The target is the RRQRL motif-containing zinc-binding protein from Pseudonocardia.

Target sequence: MSAPRPAPRSAVRLWDGRMWPCAGRYAGVPVFRYGWAPSGLFTVRQLAALGLRPAGQDVAGWLVWGPANRPRWAYLFRLDLAAPKRPMTRARWVAIERCNAAQRICPSCGEDAGYRIPRSLGECTECAESTRGPRYAADGEEWAA

Starting minibinder: SLTVDEAMREIVRQFREEAERQGFPPEVIERHAAAIARMRMLRSPVADFLREGYSEEEQEEYIRNLVEHFIEKLRLAQ

This is the structural model for those sequences.
């Protein structure tokens, strides 16, 4: 016996062991419809309202809402991996620029994202949430690129 | 093994029990229980989950997690 169990399309096991419904996956990451994000997953805006930033963690999920012909998307991040926002001092700007400053600049909006822009996305999460993400899929189906 | 109808009824039953235990008014409990019972966005993933062959313990976990979710939504609506 060597066949692996198929990956569930309608559920995900979260980092804390919870079995939770999802609307499918996009690029291996679970998609949650609005109102269905499990507790402990937050958007960048929600984290920012708490004084937090994603701190370099991988995307833990996608939140999707809006009409099927123009869906809206947001990345979801784990609260327990988030870190406090840091003041942007001149000294810190100089250090960051010496190391990897260009990699943080979003080519779409020109803003310093405060993290390295993932090459696969090509823009900061705020821009990606407004223009990119999975295309519409029926419940339980694989989301289109 | 549960059918999707049995699972939906169990989710609603556990929701009522927990909401009563936490002291929510009966009319609020029944309004939300009715909404859960008719929720197609819940029913479809539940049906798919049951089809995927999870253990009875995992099914109980799944149901408990959903109930906690709905209790939290009820709490926030107050």

All structures and binding effects described here are computed predictions, not measurements.

Let's talk about Met39→Gly + Lys73→Val. The binder's Met39, in a loop, rests against target Trp36, while Lys73 in helix 4 only grazes target Gly35. The pair is predicted to hurt binding, so the starting sequence remains the working design. No reliable bound structure emerges. Glycine may leave the tryptophan uncovered and loosen the loop, but either mutation could be responsible.

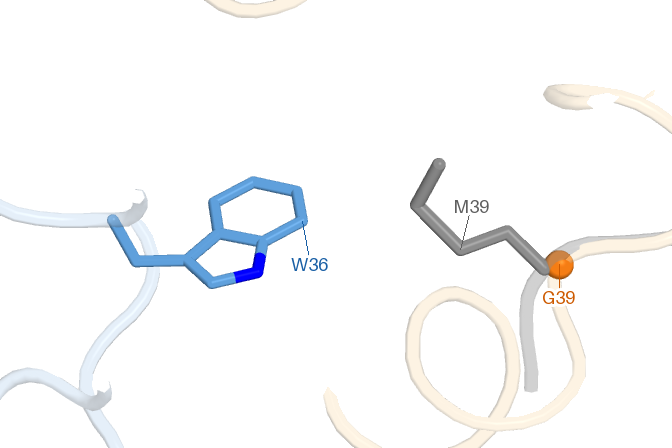
Met39→Gly beside target Trp36, overlaid on the earlier pose, with the old side chain gray, the new one orange and target residues blue. Throughout, dashed lines are the polar contacts of just the one model drawn; the description keeps to bonds found in a majority of the models.

The next step is Pro45→Thr + Glu61→Val. Pro45, in helix 3, lies against target Pro21, and Glu61, in helix 4, forms a salt bridge with target Arg13. Incorporating both is expected to reduce affinity, and they are dropped. The binder's placement is uncertain, so we cannot tell whether the nonpolar contact or the charge pair matters more.

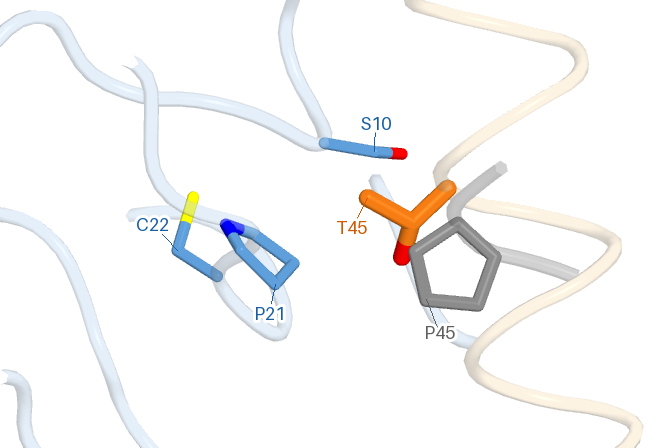
Pro45→Thr with target Ser10, Pro21 and Cys22.

Now take Glu52→Asp + Glu61→Ser. Glu52, in helix 3, leans on target Pro8, and Glu61 still pairs with target Arg13. With these applied, modelled binding strengthens, and this becomes the working design. Asp52 hydrogen-bonds to target Ser10, including its backbone, and Ser61 meets target Met19, although binder residues 39, 41 and 42 lose their contacts around target Arg33 and Trp36. The shorter acid plausibly positions its carboxylate better, but the mutations share the credit.

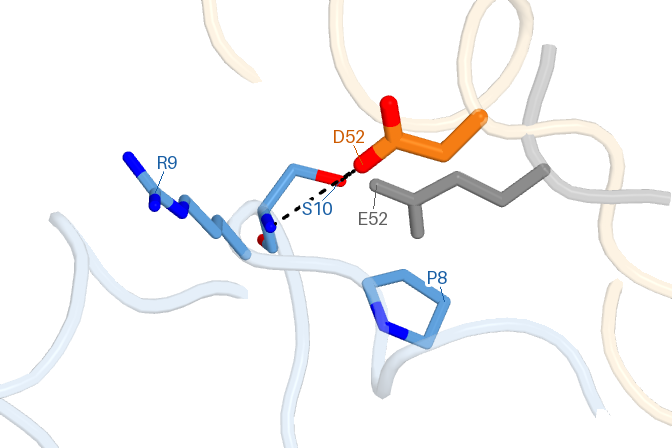
Glu52→Asp with target Pro8, Arg9 and Ser10.

Consider Asn65→Gln. In helix 4, Asn65 sits against a target strand, touching Arg18 and Trp20 and hydrogen-bonding to the backbone of Met19. For predicted binding, this mutation is highly detrimental, and Asn65 stays. No dependable pose is found. Since the amide is preserved, the extra methylene probably makes the side chain too long for this spot.

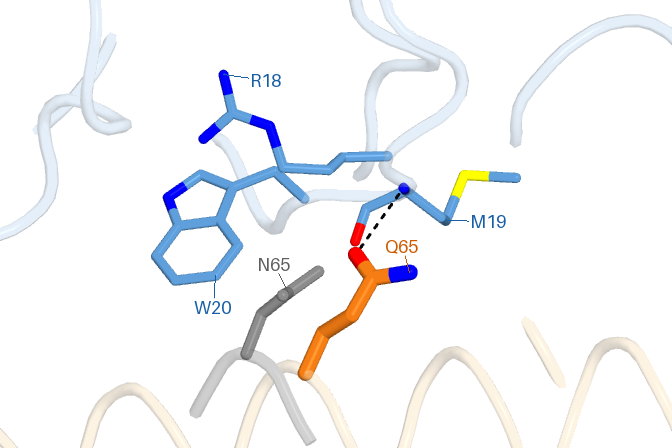
Asn65→Gln with target Arg18, Met19 and Trp20.

Let's talk about Asp52→Asn + Leu66→Trp. Asp52 holds target Ser10, while Leu66 in helix 4 nestles among target Trp20, Pro21 and Trp36. The pair is predicted to hurt binding badly and is discarded. The model cannot place this variant with confidence. An indole may crowd the leucine's site, and a neutral amide may hold Ser10 less well.

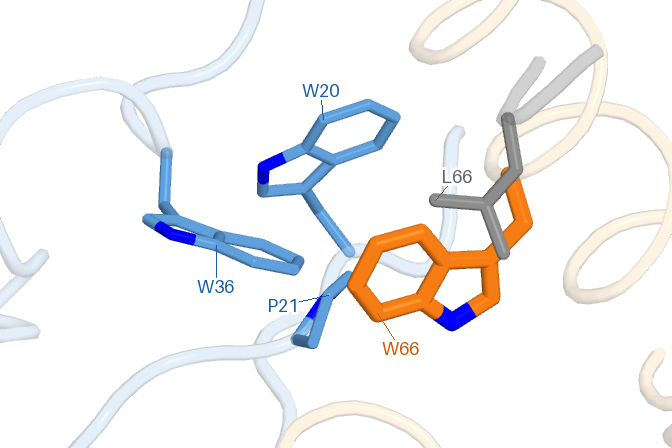
Leu66→Trp with target Trp20, Pro21 and Trp36.

Next comes Asn65→Ser, at the residue touching target Arg18, Met19 and Trp20. Incorporating it is expected to boost affinity greatly, and it joins the working design. Ser65 keeps those contacts, including the backbone hydrogen bond. Target Arg13 trades its salt bridge with binder Glu58 for a hydrogen bond with binder Ser61. Given the glutamine result, a smaller side chain likely lets the helix settle against the strand.

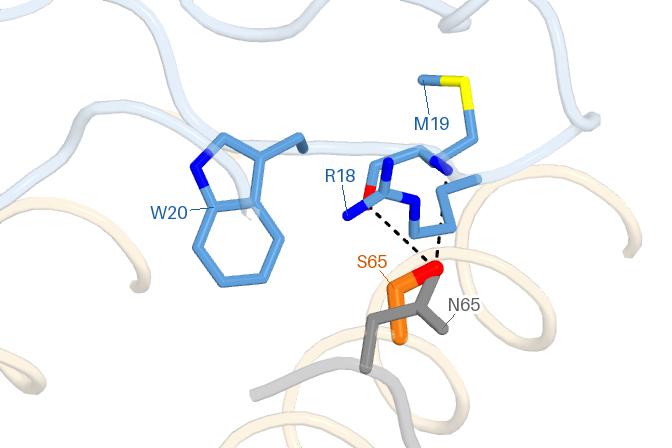
Asn65→Ser with target Arg18, Met19 and Trp20.

Asp48→Asn + Asp52→Gln neutralizes two acids in helix 3. Asp48 bonds to target Ser10 through its own backbone, and Asp52 bonds to target Ser10 and Arg5. When both mutations are applied, modelled binding weakens sharply, so the aspartates stay. Asn48 hydrogen-bonds to target Asp139, while Gln52 reaches the backbone of target Pro8 and Ser10 and lies along Arg9. These bonds apparently cannot replace the original arrangement, and losing negative charge near an arginine-rich loop may also cost something.

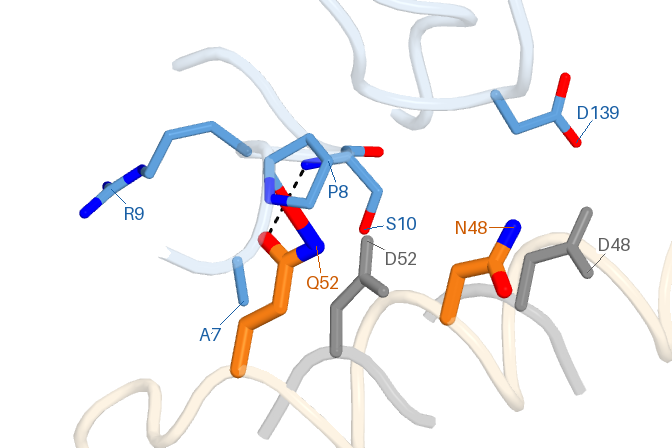
Asp48→Asn + Asp52→Gln with target Pro8, Arg9, Ser10 and Asp139.

Consider Asp52→Glu + Leu66→Val, altering the partner of target Ser10 and the leucine among target Trp20, Pro21 and Trp36. For predicted binding, the combination is very detrimental, and we set it aside. Glu52 merely brushes target Arg5 and Pro6, and Val66 scarcely reaches target Pro21 and Trp36. Charge and hydrophobicity are conserved, which suggests that length matters at one or both positions.

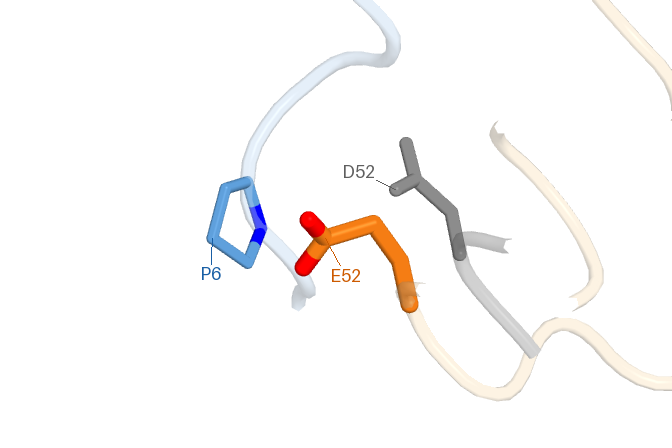
Asp52→Glu near target Pro6, with the earlier binder overlaid on the new pose.

Let's talk about His69→Met, where the helix 4 histidine rests on target Trp20. It makes no appreciable difference to predicted binding, and His69 stays. Met69 touches both Trp20 and Trp36 of the target. A flexible nonpolar chain seems to serve about as well as the ring, and an added contact need not bring a gain.

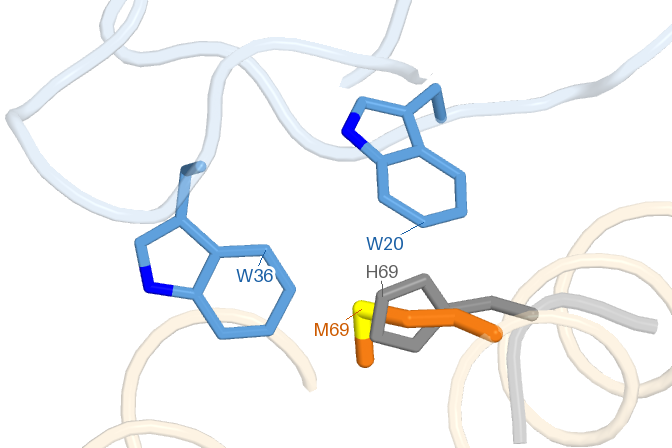
His69→Met with target Trp20 and Trp36.

We turn to Pro45→Phe + Ser61→Ile. Pro45 now touches target Trp36, and Ser61 hydrogen-bonds to target Arg13 and the backbone of Gly17 and Met19. Incorporating the pair is expected to raise affinity, and both are carried forward. Phe45 spans target Pro21, Arg33 and Trp36, while Ile61 covers target Arg18 and Met19. Binder Met39 and Met41 regain their contacts. Burying more nonpolar surface probably outweighs the lost hydrogen bonds, though neither mutation is tested alone.

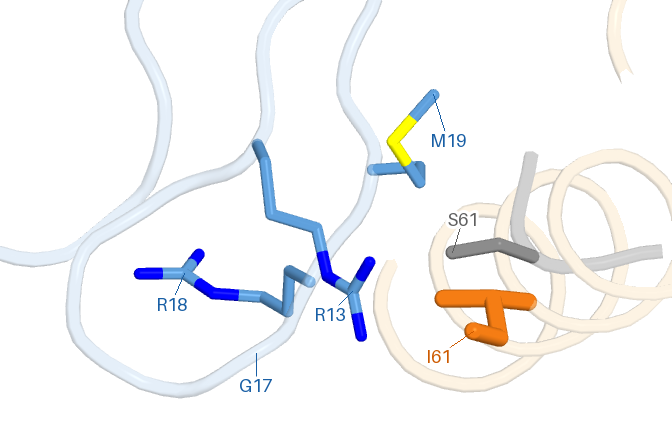
Ser61→Ile with target Arg13, Gly17, Arg18 and Met19.

Now take Met41→Lys + Asp48→Glu, both in helix 3. Met41 lies on target Arg33 and Trp36, and Asp48 sits near the like-charged target Asp139. With these applied, modelled binding remains about the same, as does the working design. Lys41 retains only Trp36, while Glu48 keeps the backbone bond to target Ser10 and adds a salt bridge with target Arg33. The effects may cancel, or both may be small.

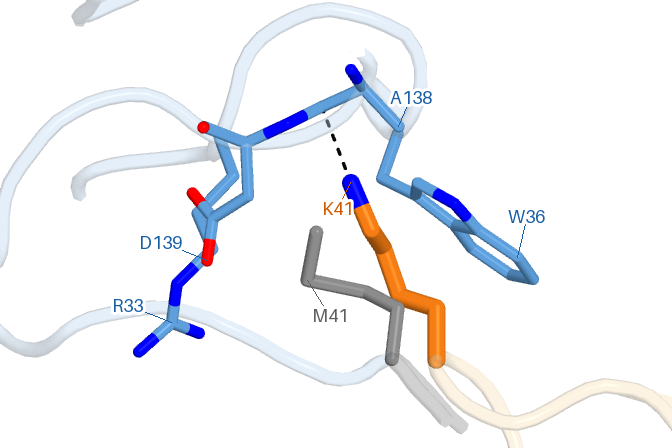
Met41→Lys with target Arg33, Trp36 and Asp139.

Consider Ser65→Tyr + His69→Ile. Ser65 touches target Arg18 and bonds to the Met19 backbone, and His69 lies on target Trp20. For predicted binding, the pair is strongly detrimental and is not kept. No trustworthy pose results. Tyrosine is the likelier cause, since even glutamine seems too large at position 65, but isoleucine may contribute.

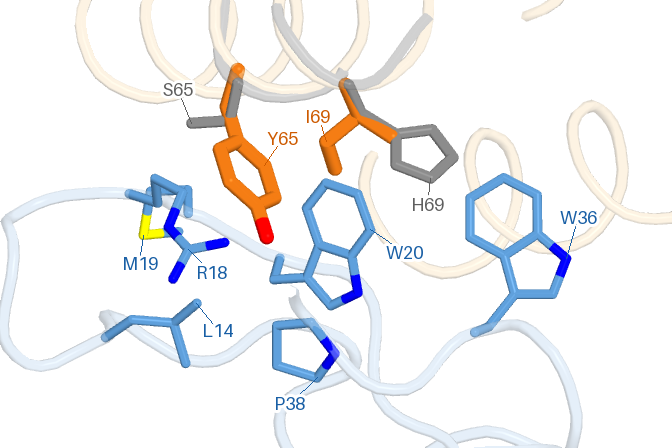
Ser65→Tyr + His69→Ile overlaid on the earlier pose, with target Arg18, Met19, Trp20 and Trp36.

Let's talk about Glu58→Asp + Tyr62→Lys in helix 4. Glu58 hardly reaches target Met19, whereas Tyr62 fits against target Ala11, Met19, Trp20 and Pro21. The pair is predicted to hurt binding severely, and we discard it. The bound arrangement is unresolved. Replacing a central aromatic ring with a charged chain on a nonpolar surface is the more plausible explanation.

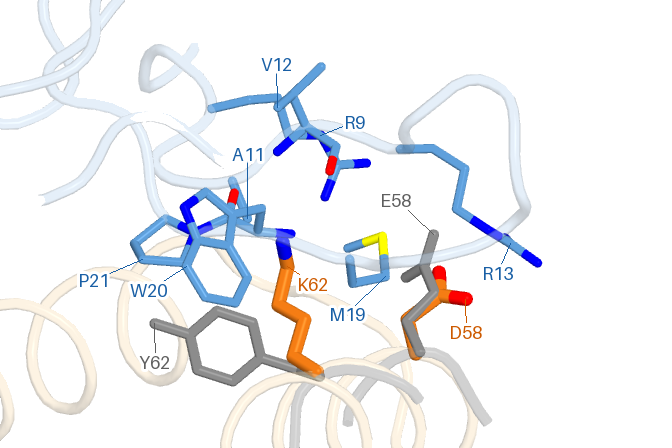
Glu58→Asp + Tyr62→Lys overlaid on the earlier pose, with target Ala11, Arg13, Met19, Trp20 and Pro21.

Ile61→Val trims the side chain covering target Arg18 and Met19. Incorporating it should leave predicted affinity essentially unaltered, so Ile61 stays. Val61 keeps both contacts, and binder Glu57 gains a salt bridge with target Arg13. Either branched residue seems adequate. This casts suspicion on threonine in the earlier Pro45→Thr + Glu61→Val step, although the surrounding sequence differs.

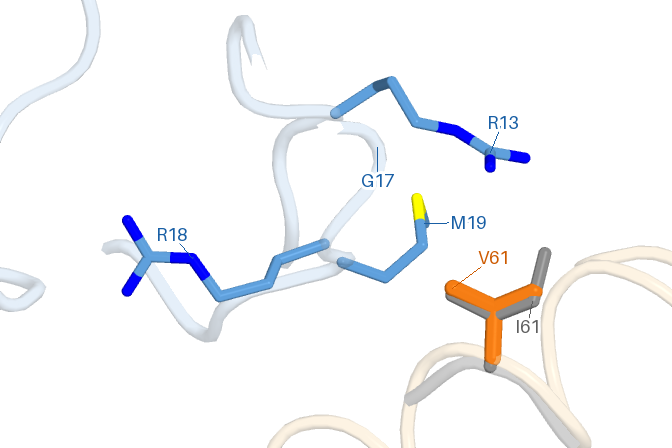
Ile61→Val with target Arg13, Gly17, Arg18 and Met19.

Next is Phe45→His + Asp52→Pro. Phe45 bridges target Pro21, Arg33 and Trp36, and Asp52 holds target Ser10. When these are applied, modelled binding weakens greatly, and neither is retained. His45 loses Arg33, Pro52 only skims Ser10, and binder Met41, Tyr62 and Phe70 also shed contacts. Proline cannot reproduce the aspartate's bonds and may distort the helix, while histidine offers a smaller, more polar ring.

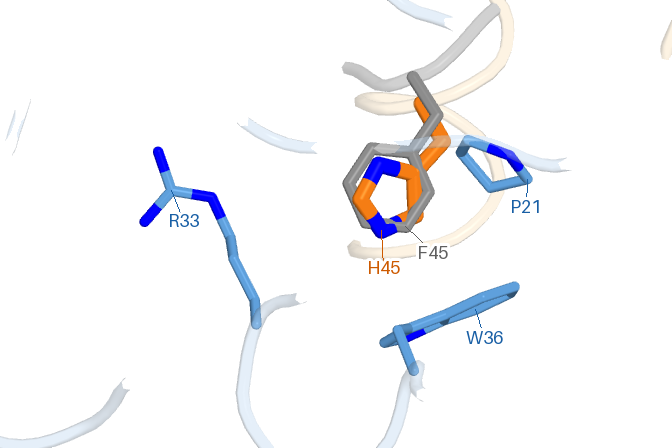
Phe45→His with target Pro21, Arg33 and Trp36.

Consider Asp48→Gly, which removes the acid near target Asp139 from a residue whose backbone bonds to target Ser10. For predicted binding, this is roughly neutral, and Asp48 stays. Gly48 preserves the bond, binder Ser44 gains one to target Asp139, and binder Phe49 reaches target Met19. The side chain appears dispensable, which points toward Gln52 as the trouble in Asp48→Asn + Asp52→Gln.

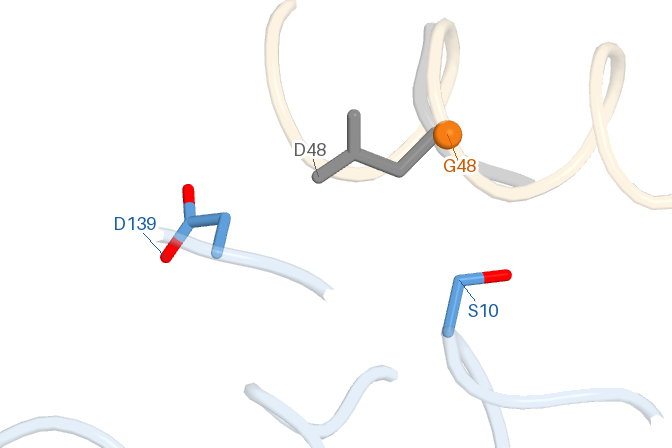
Asp48→Gly with target Ser10 and Asp139.

The best design overall carries Pro45→Phe + Glu52→Asp + Glu61→Ile + Asn65→Ser. It has a confidently modelled interface and is predicted to bind far better than the starting minibinder.

Final sequence: SLTVDEAMREIVRQFREEAERQGFPPEVIERHAAAIARMRMLRSFVADFLRDGYSEEEQEIYIRSLVEHFIEKLRLAQ

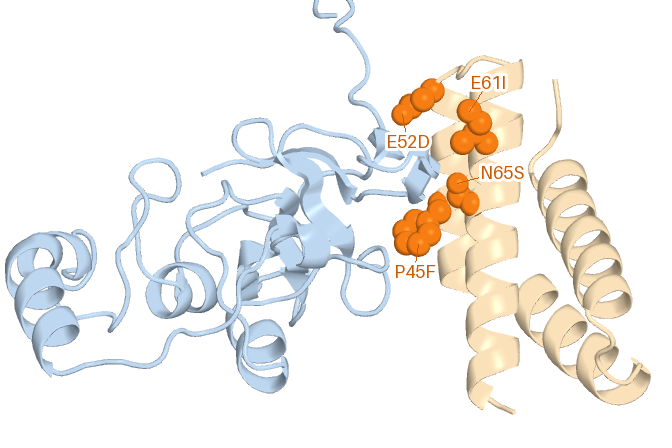
The final complex, with the target pale blue, the binder pale orange and side chains that differ from the start as orange spheres.

The predictions favor a binder that fits closely along the target strand from Arg18 to Pro21. The clearest preference is a small hydrogen-bonding serine at binder position 65. Around it, they favor isoleucine or valine at 61, tyrosine at 62 and leucine at 66. On helix 3, they favor phenylalanine at 45 across target Pro21, Arg33 and Trp36, and aspartate at 52 for target Ser10. Apart from positions 65 and 61, these preferences rest on paired mutations and are less certain.

Positions 41, 48 and 69 tolerate the odd substitution, and salt bridges to target Arg13 appear optional. The predictions argue against bulk at 65, charge at 62, resizing Leu66 and replacing Asp52, even with a close chemical relative.